Side chains at the interface between a minibinder and a SocA-like protein

The target is a bacterial antitoxin SocA-like protein containing a Panacea domain. Its site spans several helices and the loop at the end of the sequence shown.

Target sequence: MNELSNIVAYLCHTYPHKHELSKARLTKLVYLADWYSALVDDQQITDIRWHFNHYGPYVDDVTTSISGNPDFAILNEQTMYGSTKYLIKYVGNLNINVLSERTRQILDAVINNTKQLYFNDFIDYVYSTYPVESKERYSDFDLVTLAREYKHNQPQSQ

The starting minibinder has 63 residues: GVQEKLEGLFKKWPMGNIIYQVAYASIKDENKKAQFIKELAELIDDGASEKEFKEYFEKVLKQ

Computed backbone of the complex, before any changes:
């Protein structure tokens, strides 16, 4: 779990719109990083076994990785609709040396492609990815296999 | 220009933008980055297929 918590710390530190870093958004950002790595390197950067449910890619691994870690804080904020959202903030000293250069390149690409996407546009982006489009709800994702399928099956990637 | 060509390519092939960003970042030498961009523009002008782009990006990523 230390490697996953380092990935989460990098995202929390580097993502420019920190007021949007809910537990759900962080989980989806890690999903995108594993998907990007599967496309680029035929492997995930995490050991997460991804699962798709009603709310899209869903696992507890991300929140579990930071549980009880004093370098992370949970903040309560009101949405524009009056509900409470829970934001994850990193308050530690980021040590980028614990992440490989390739892992940082992948995380930066995820941030670059998502930083202009707010709530609905971000969700639409995640749902447009091949694993989410190609799989039935309530199934496990093998991102490496799906990346190979995507790369060999060009007409479906439109 | 080259930026417009890249934007057009990635509109047709959105996942290629992912591979492009990692490939571009993997090149350390500024002259080699410029050559990479030039070669991409030439592939676009030549009407390269998605498969040809994938093969080219894989070559760059292995360096």

All structures and outcomes here are computed predictions, with no experimental test behind them. Each change is made in the binder, and each mutant is built from and compared with the best design so far.

What does I18V do in the binder's second helix? Predicted affinity is about the same, and Ile18 stays. Valine is a carbon shorter than isoleucine, but both rest against the target's Tyr36.

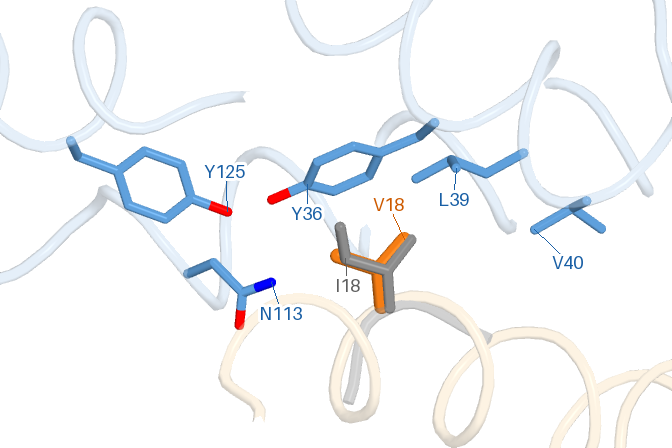
I18V near target Tyr36 and Leu39, with the old side chain gray, the new one orange and target residues blue. Throughout, dashed lines are the polar contacts of just the one model drawn; the text counts only contacts that most of the models share.

How does I18R fare at the same position? It is predicted to destabilize the complex severely. Whereas Ile18 lies against target Tyr36, the mutant cannot be placed reliably. A long, charged side chain probably suits this nonpolar patch poorly.

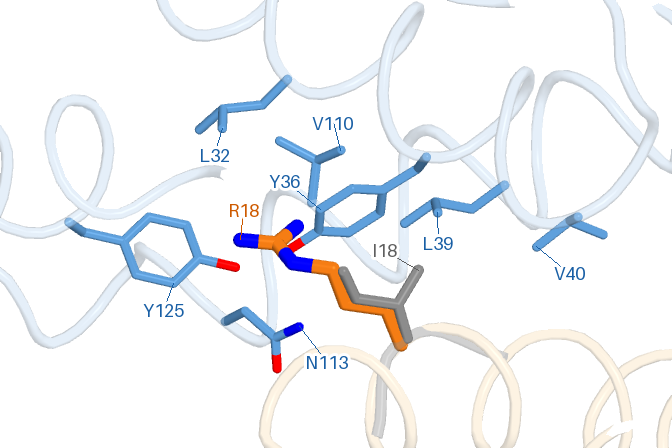
I18R laid onto the earlier design's pose, among target Tyr36, Leu39 and Val40.

What follows from V22A, a turn further along the helix? Predicted affinity is far lower. Val22 nestles among the target's Val40, Arg102 and Ile106, but with alanine no dependable binding arrangement emerges. A lone methyl group may be too small to fill the space.

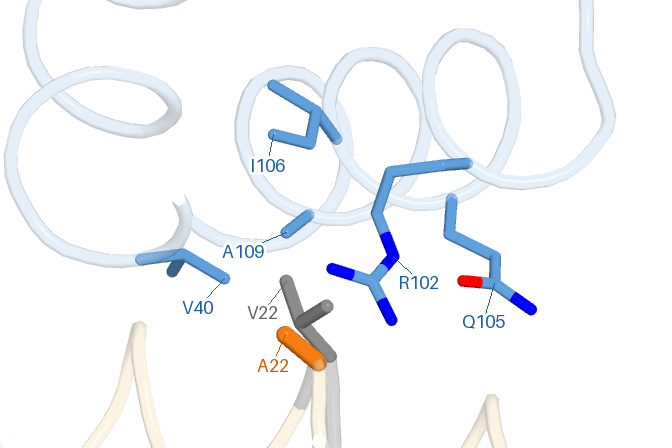
V22A overlaid on the earlier pose, with target Val40, Arg102 and Ile106.

What is the effect of Q21I? The modelled interaction gets weaker. Gln21 touches target Ala109 and hydrogen bonds to target Asn112 and Asn113. An isoleucine side chain cannot form such bonds, which may explain the loss, although the mutant's placement is uncertain.

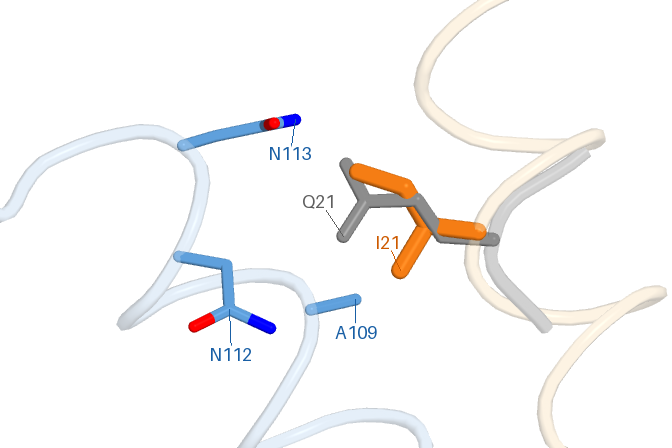
Q21I beside target Ala109, Asn112 and Asn113.

How does the complex respond to V22N? The modelled interface deteriorates sharply, and the packing against target Val40, Arg102 and Ile106 gives way to an uncertain arrangement. Asparagine is close to valine in size but polar. Taken with the alanine mutant, this suggests that position 22 needs both bulk and nonpolar character.

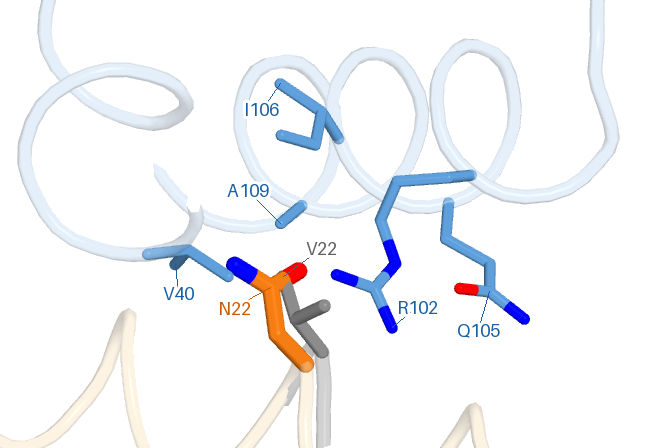
V22N superimposed on the earlier pose, near target Val40, Arg102 and Ile106.

What about K51Q, in the binder's fourth helix? The change is predicted to be tolerated, with no gain, and is not kept. Lysine only grazes target Gln154, and glutamine only grazes target Lys151, so little seems to depend on this side chain here.

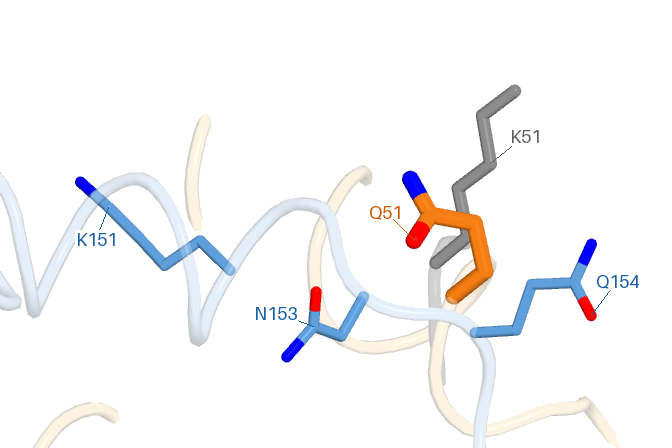
K51Q with target Lys151, Asn153 and Gln154.

What happens with L61F? The modelled interaction is about as strong as before, so Leu61 remains. Either side chain lies against target Val40, and the larger ring finds no additional partner. Elsewhere, binder Met15 trades a contact with target Thr129 for one with target Lys151.

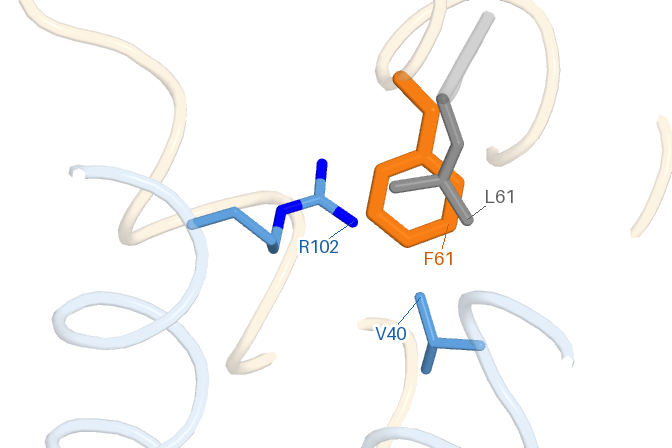
L61F next to target Val40 and Arg102.

How does I19F fare in the second helix? Predicted affinity is higher, and this mutant becomes the best design so far. Ile19 hardly reaches target Val40, whereas phenylalanine presses against both Leu39 and Val40 of the target. The ring probably covers nonpolar surface that isoleucine leaves open.

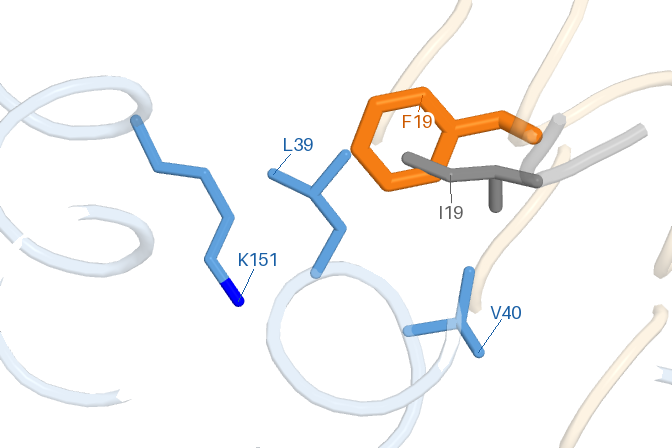
I19F with target Leu39, Val40 and Lys151.

With Phe19 in place, what does Q21F do? It is predicted to destabilize the complex. Gln21 rests on target Ala109 in this design, and phenylalanine adds contacts with target Asp108 and Asn112, but binder Val22 loses touch with target Ile106. The ring may sit poorly among polar neighbours or shift the helix, so extra contact need not help.

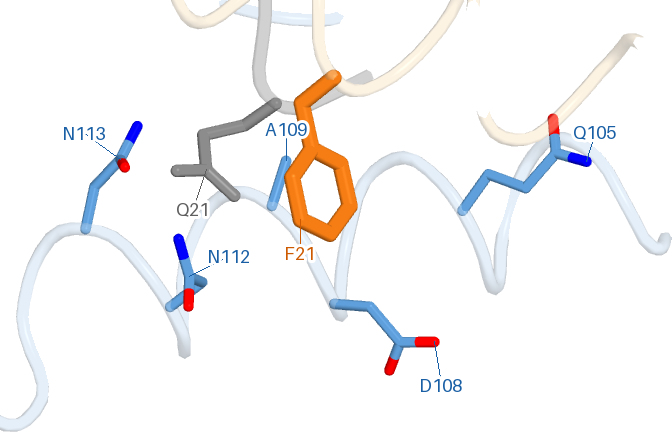
Q21F beside target Asp108, Ala109 and Asn112.

What does I18V do in the design carrying Phe19? The modelled interface improves, and Val18 is carried forward. Here Ile18 touches target Tyr36 and Leu39; valine keeps only Tyr36, while binder Met15 gains target Tyr125. The smaller residue may let the helix settle beside the bulky ring. The same change is neutral beside Ile19, which shows how an outcome can depend on a neighbour.

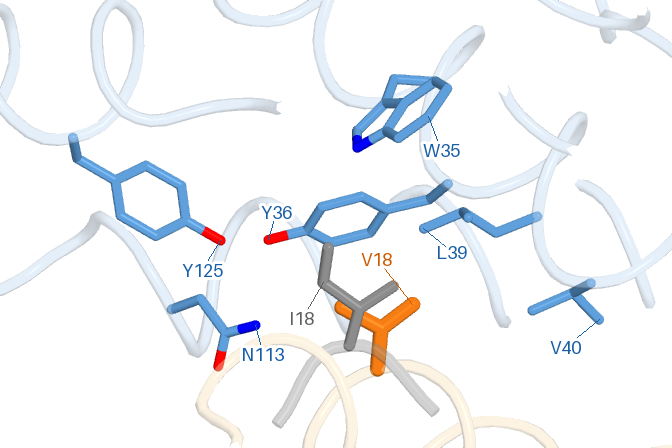
I18V among target Tyr36, Leu39 and Tyr125.

What comes of M15L? The modelled interaction gets much weaker. Met15 reaches target Tyr125 and Tyr150, but leucine reaches only Tyr150. Binder Trp13 loses its hydrogen bond to that tyrosine, binder Lys54 moves a hydrogen bond from the backbone of target Tyr150 to that of Lys151, and binder Glu50 leaves target Pro155. Methionine's long, flexible chain appears to span a gap that leucine cannot.

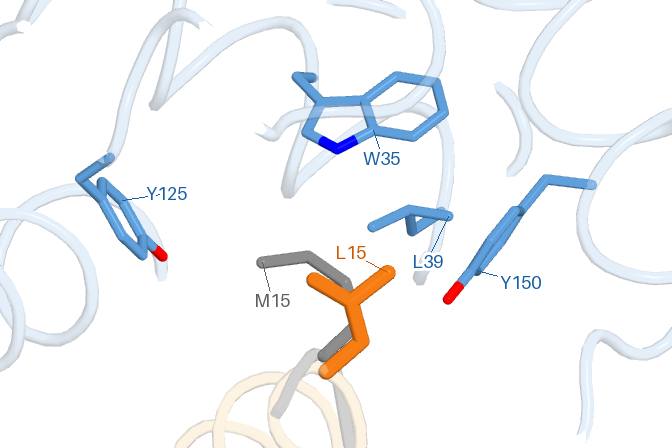
M15L with target Trp35, Leu39, Tyr125 and Tyr150.

How does F19A compare with the best design so far? Predicted affinity is far lower. Phe19 now contacts target Leu39, Val40 and Lys151, while alanine merely brushes Val40. Binder Val22 also parts from target Val40, and hydrogen bonds from binder Ala25 to target Gln105 and binder Lys54 to target Asn153 disappear. The ring seems to help seat the wider interface.

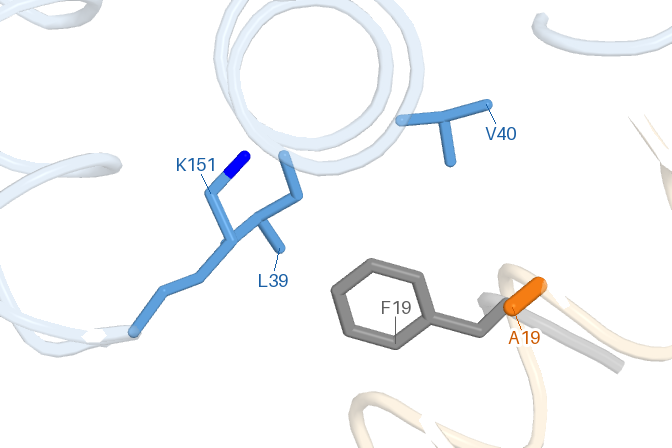
F19A near target Leu39, Val40 and Lys151.

What is the result of M15I? The change is predicted to be very damaging. Like leucine, isoleucine keeps target Tyr150 and loses Tyr125. Binder Trp13 no longer hydrogen bonds to target Tyr150, nor binder Lys54 to the backbone of target Tyr150 and Asn153. Both branched replacements fare badly, suggesting that reach and shape matter beyond being nonpolar.

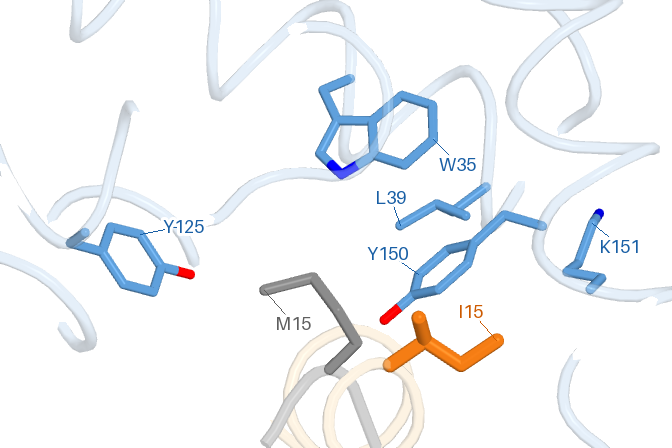
M15I with target Tyr125, Tyr150 and Lys151.

What does K54I do in the fourth helix? It is predicted to stabilize the complex and is kept. Lys54 lies against target Tyr150 and Lys151 and hydrogen bonds to the backbone of target Tyr150 and Asn153. Isoleucine gives up those bonds and sits against target Lys151 and Gln154, while binder Val22 loses contact with target Val40. Compact packing, or removing a positive charge near the target's lysine, may outweigh the losses.

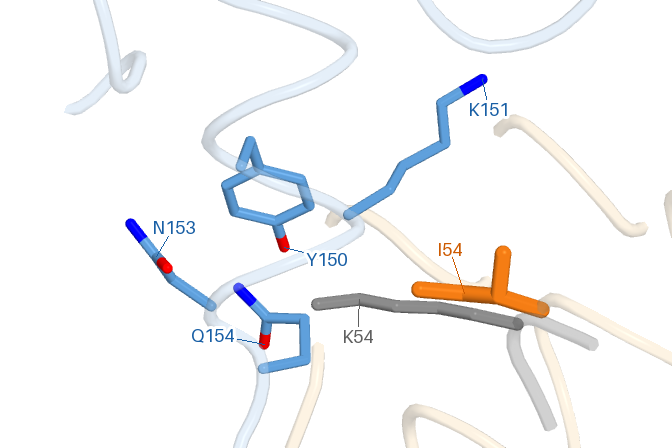
K54I beside target Tyr150, Lys151, Asn153 and Gln154.

What about D46K, a charge reversal in the third helix? Predicted affinity is essentially unchanged, and Asp46 stays. Neither residue makes a consistent contact with the target, which probably explains the indifference. A new contact between binder Ser49 and target Ser157 brings no evident benefit.

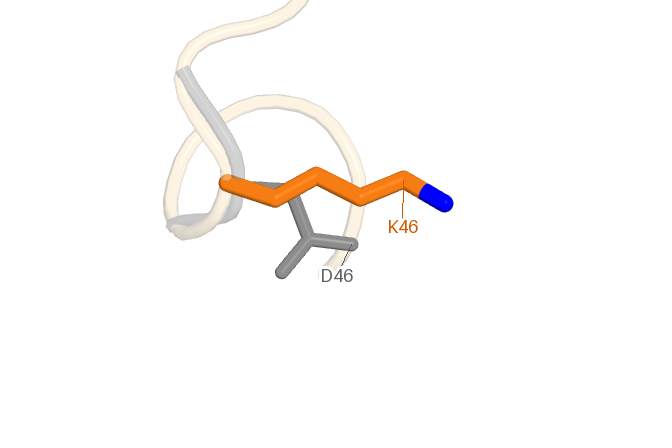
D46K, with no target residue close enough to be drawn.

How does E50M fare? The modelled interface neither improves nor deteriorates appreciably, so Glu50 is retained. Glutamate skims target Gln154 and Pro155, whereas methionine settles against both, and binder Met15 gains target Leu39. The contacts do not explain why this added packing brings no advantage.

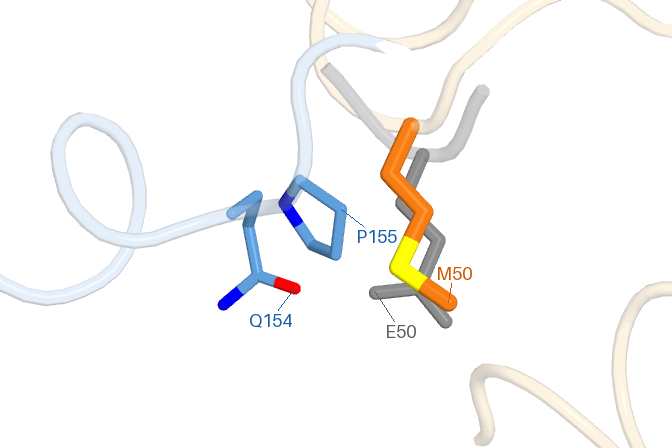
E50M next to target Gln154 and Pro155.

The best design overall combines I19F, I18V and K54I, and its predicted affinity is far higher than that of the start.

Its sequence is: GVQEKLEGLFKKWPMGNVFYQVAYASIKDENKKAQFIKELAELIDDGASEKEFIEYFEKVLKQ

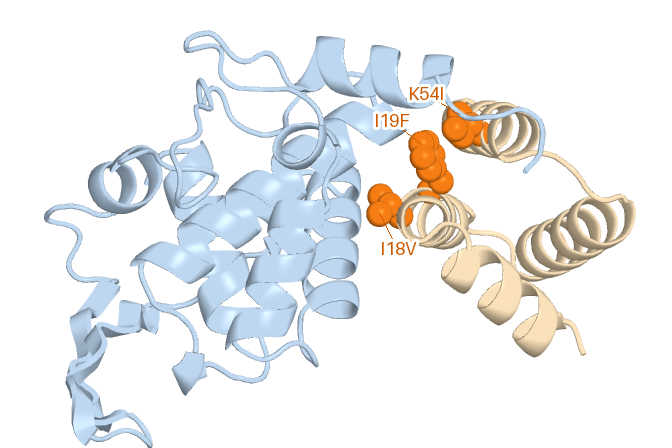
The whole final complex, with the target pale blue, the binder pale orange and side chains that differ from the start as orange spheres.

Against this target, the predictions favor a closely fitted nonpolar face on the binder's second helix. That means flexible methionine at 15 to reach target Tyr125 and Tyr150, phenylalanine at 19 over target Leu39 and Val40, and, alongside that ring, valine at 18 against target Tyr36. Valine at 22 fits against target Arg102 and Ile106, while polar glutamine at 21 suits target Asn112 and Asn113. On the fourth helix, isoleucine is favored over lysine at 54, and position 61 accepts leucine or phenylalanine.

Around this core, the final model has hydrogen bonds from binder Trp13 to target Tyr150 and binder Asn17 to target Asn113, and salt bridges from binder Lys28 to target Glu101 and binder Glu58 to target Lys151, though no mutant tests these positions. The changes at binder positions 46, 50 and 51 make little difference. The predictions argue against branched side chains at 15, arginine at 18, alanine at 19 or 22, asparagine at 22, and bulky nonpolar residues at 21.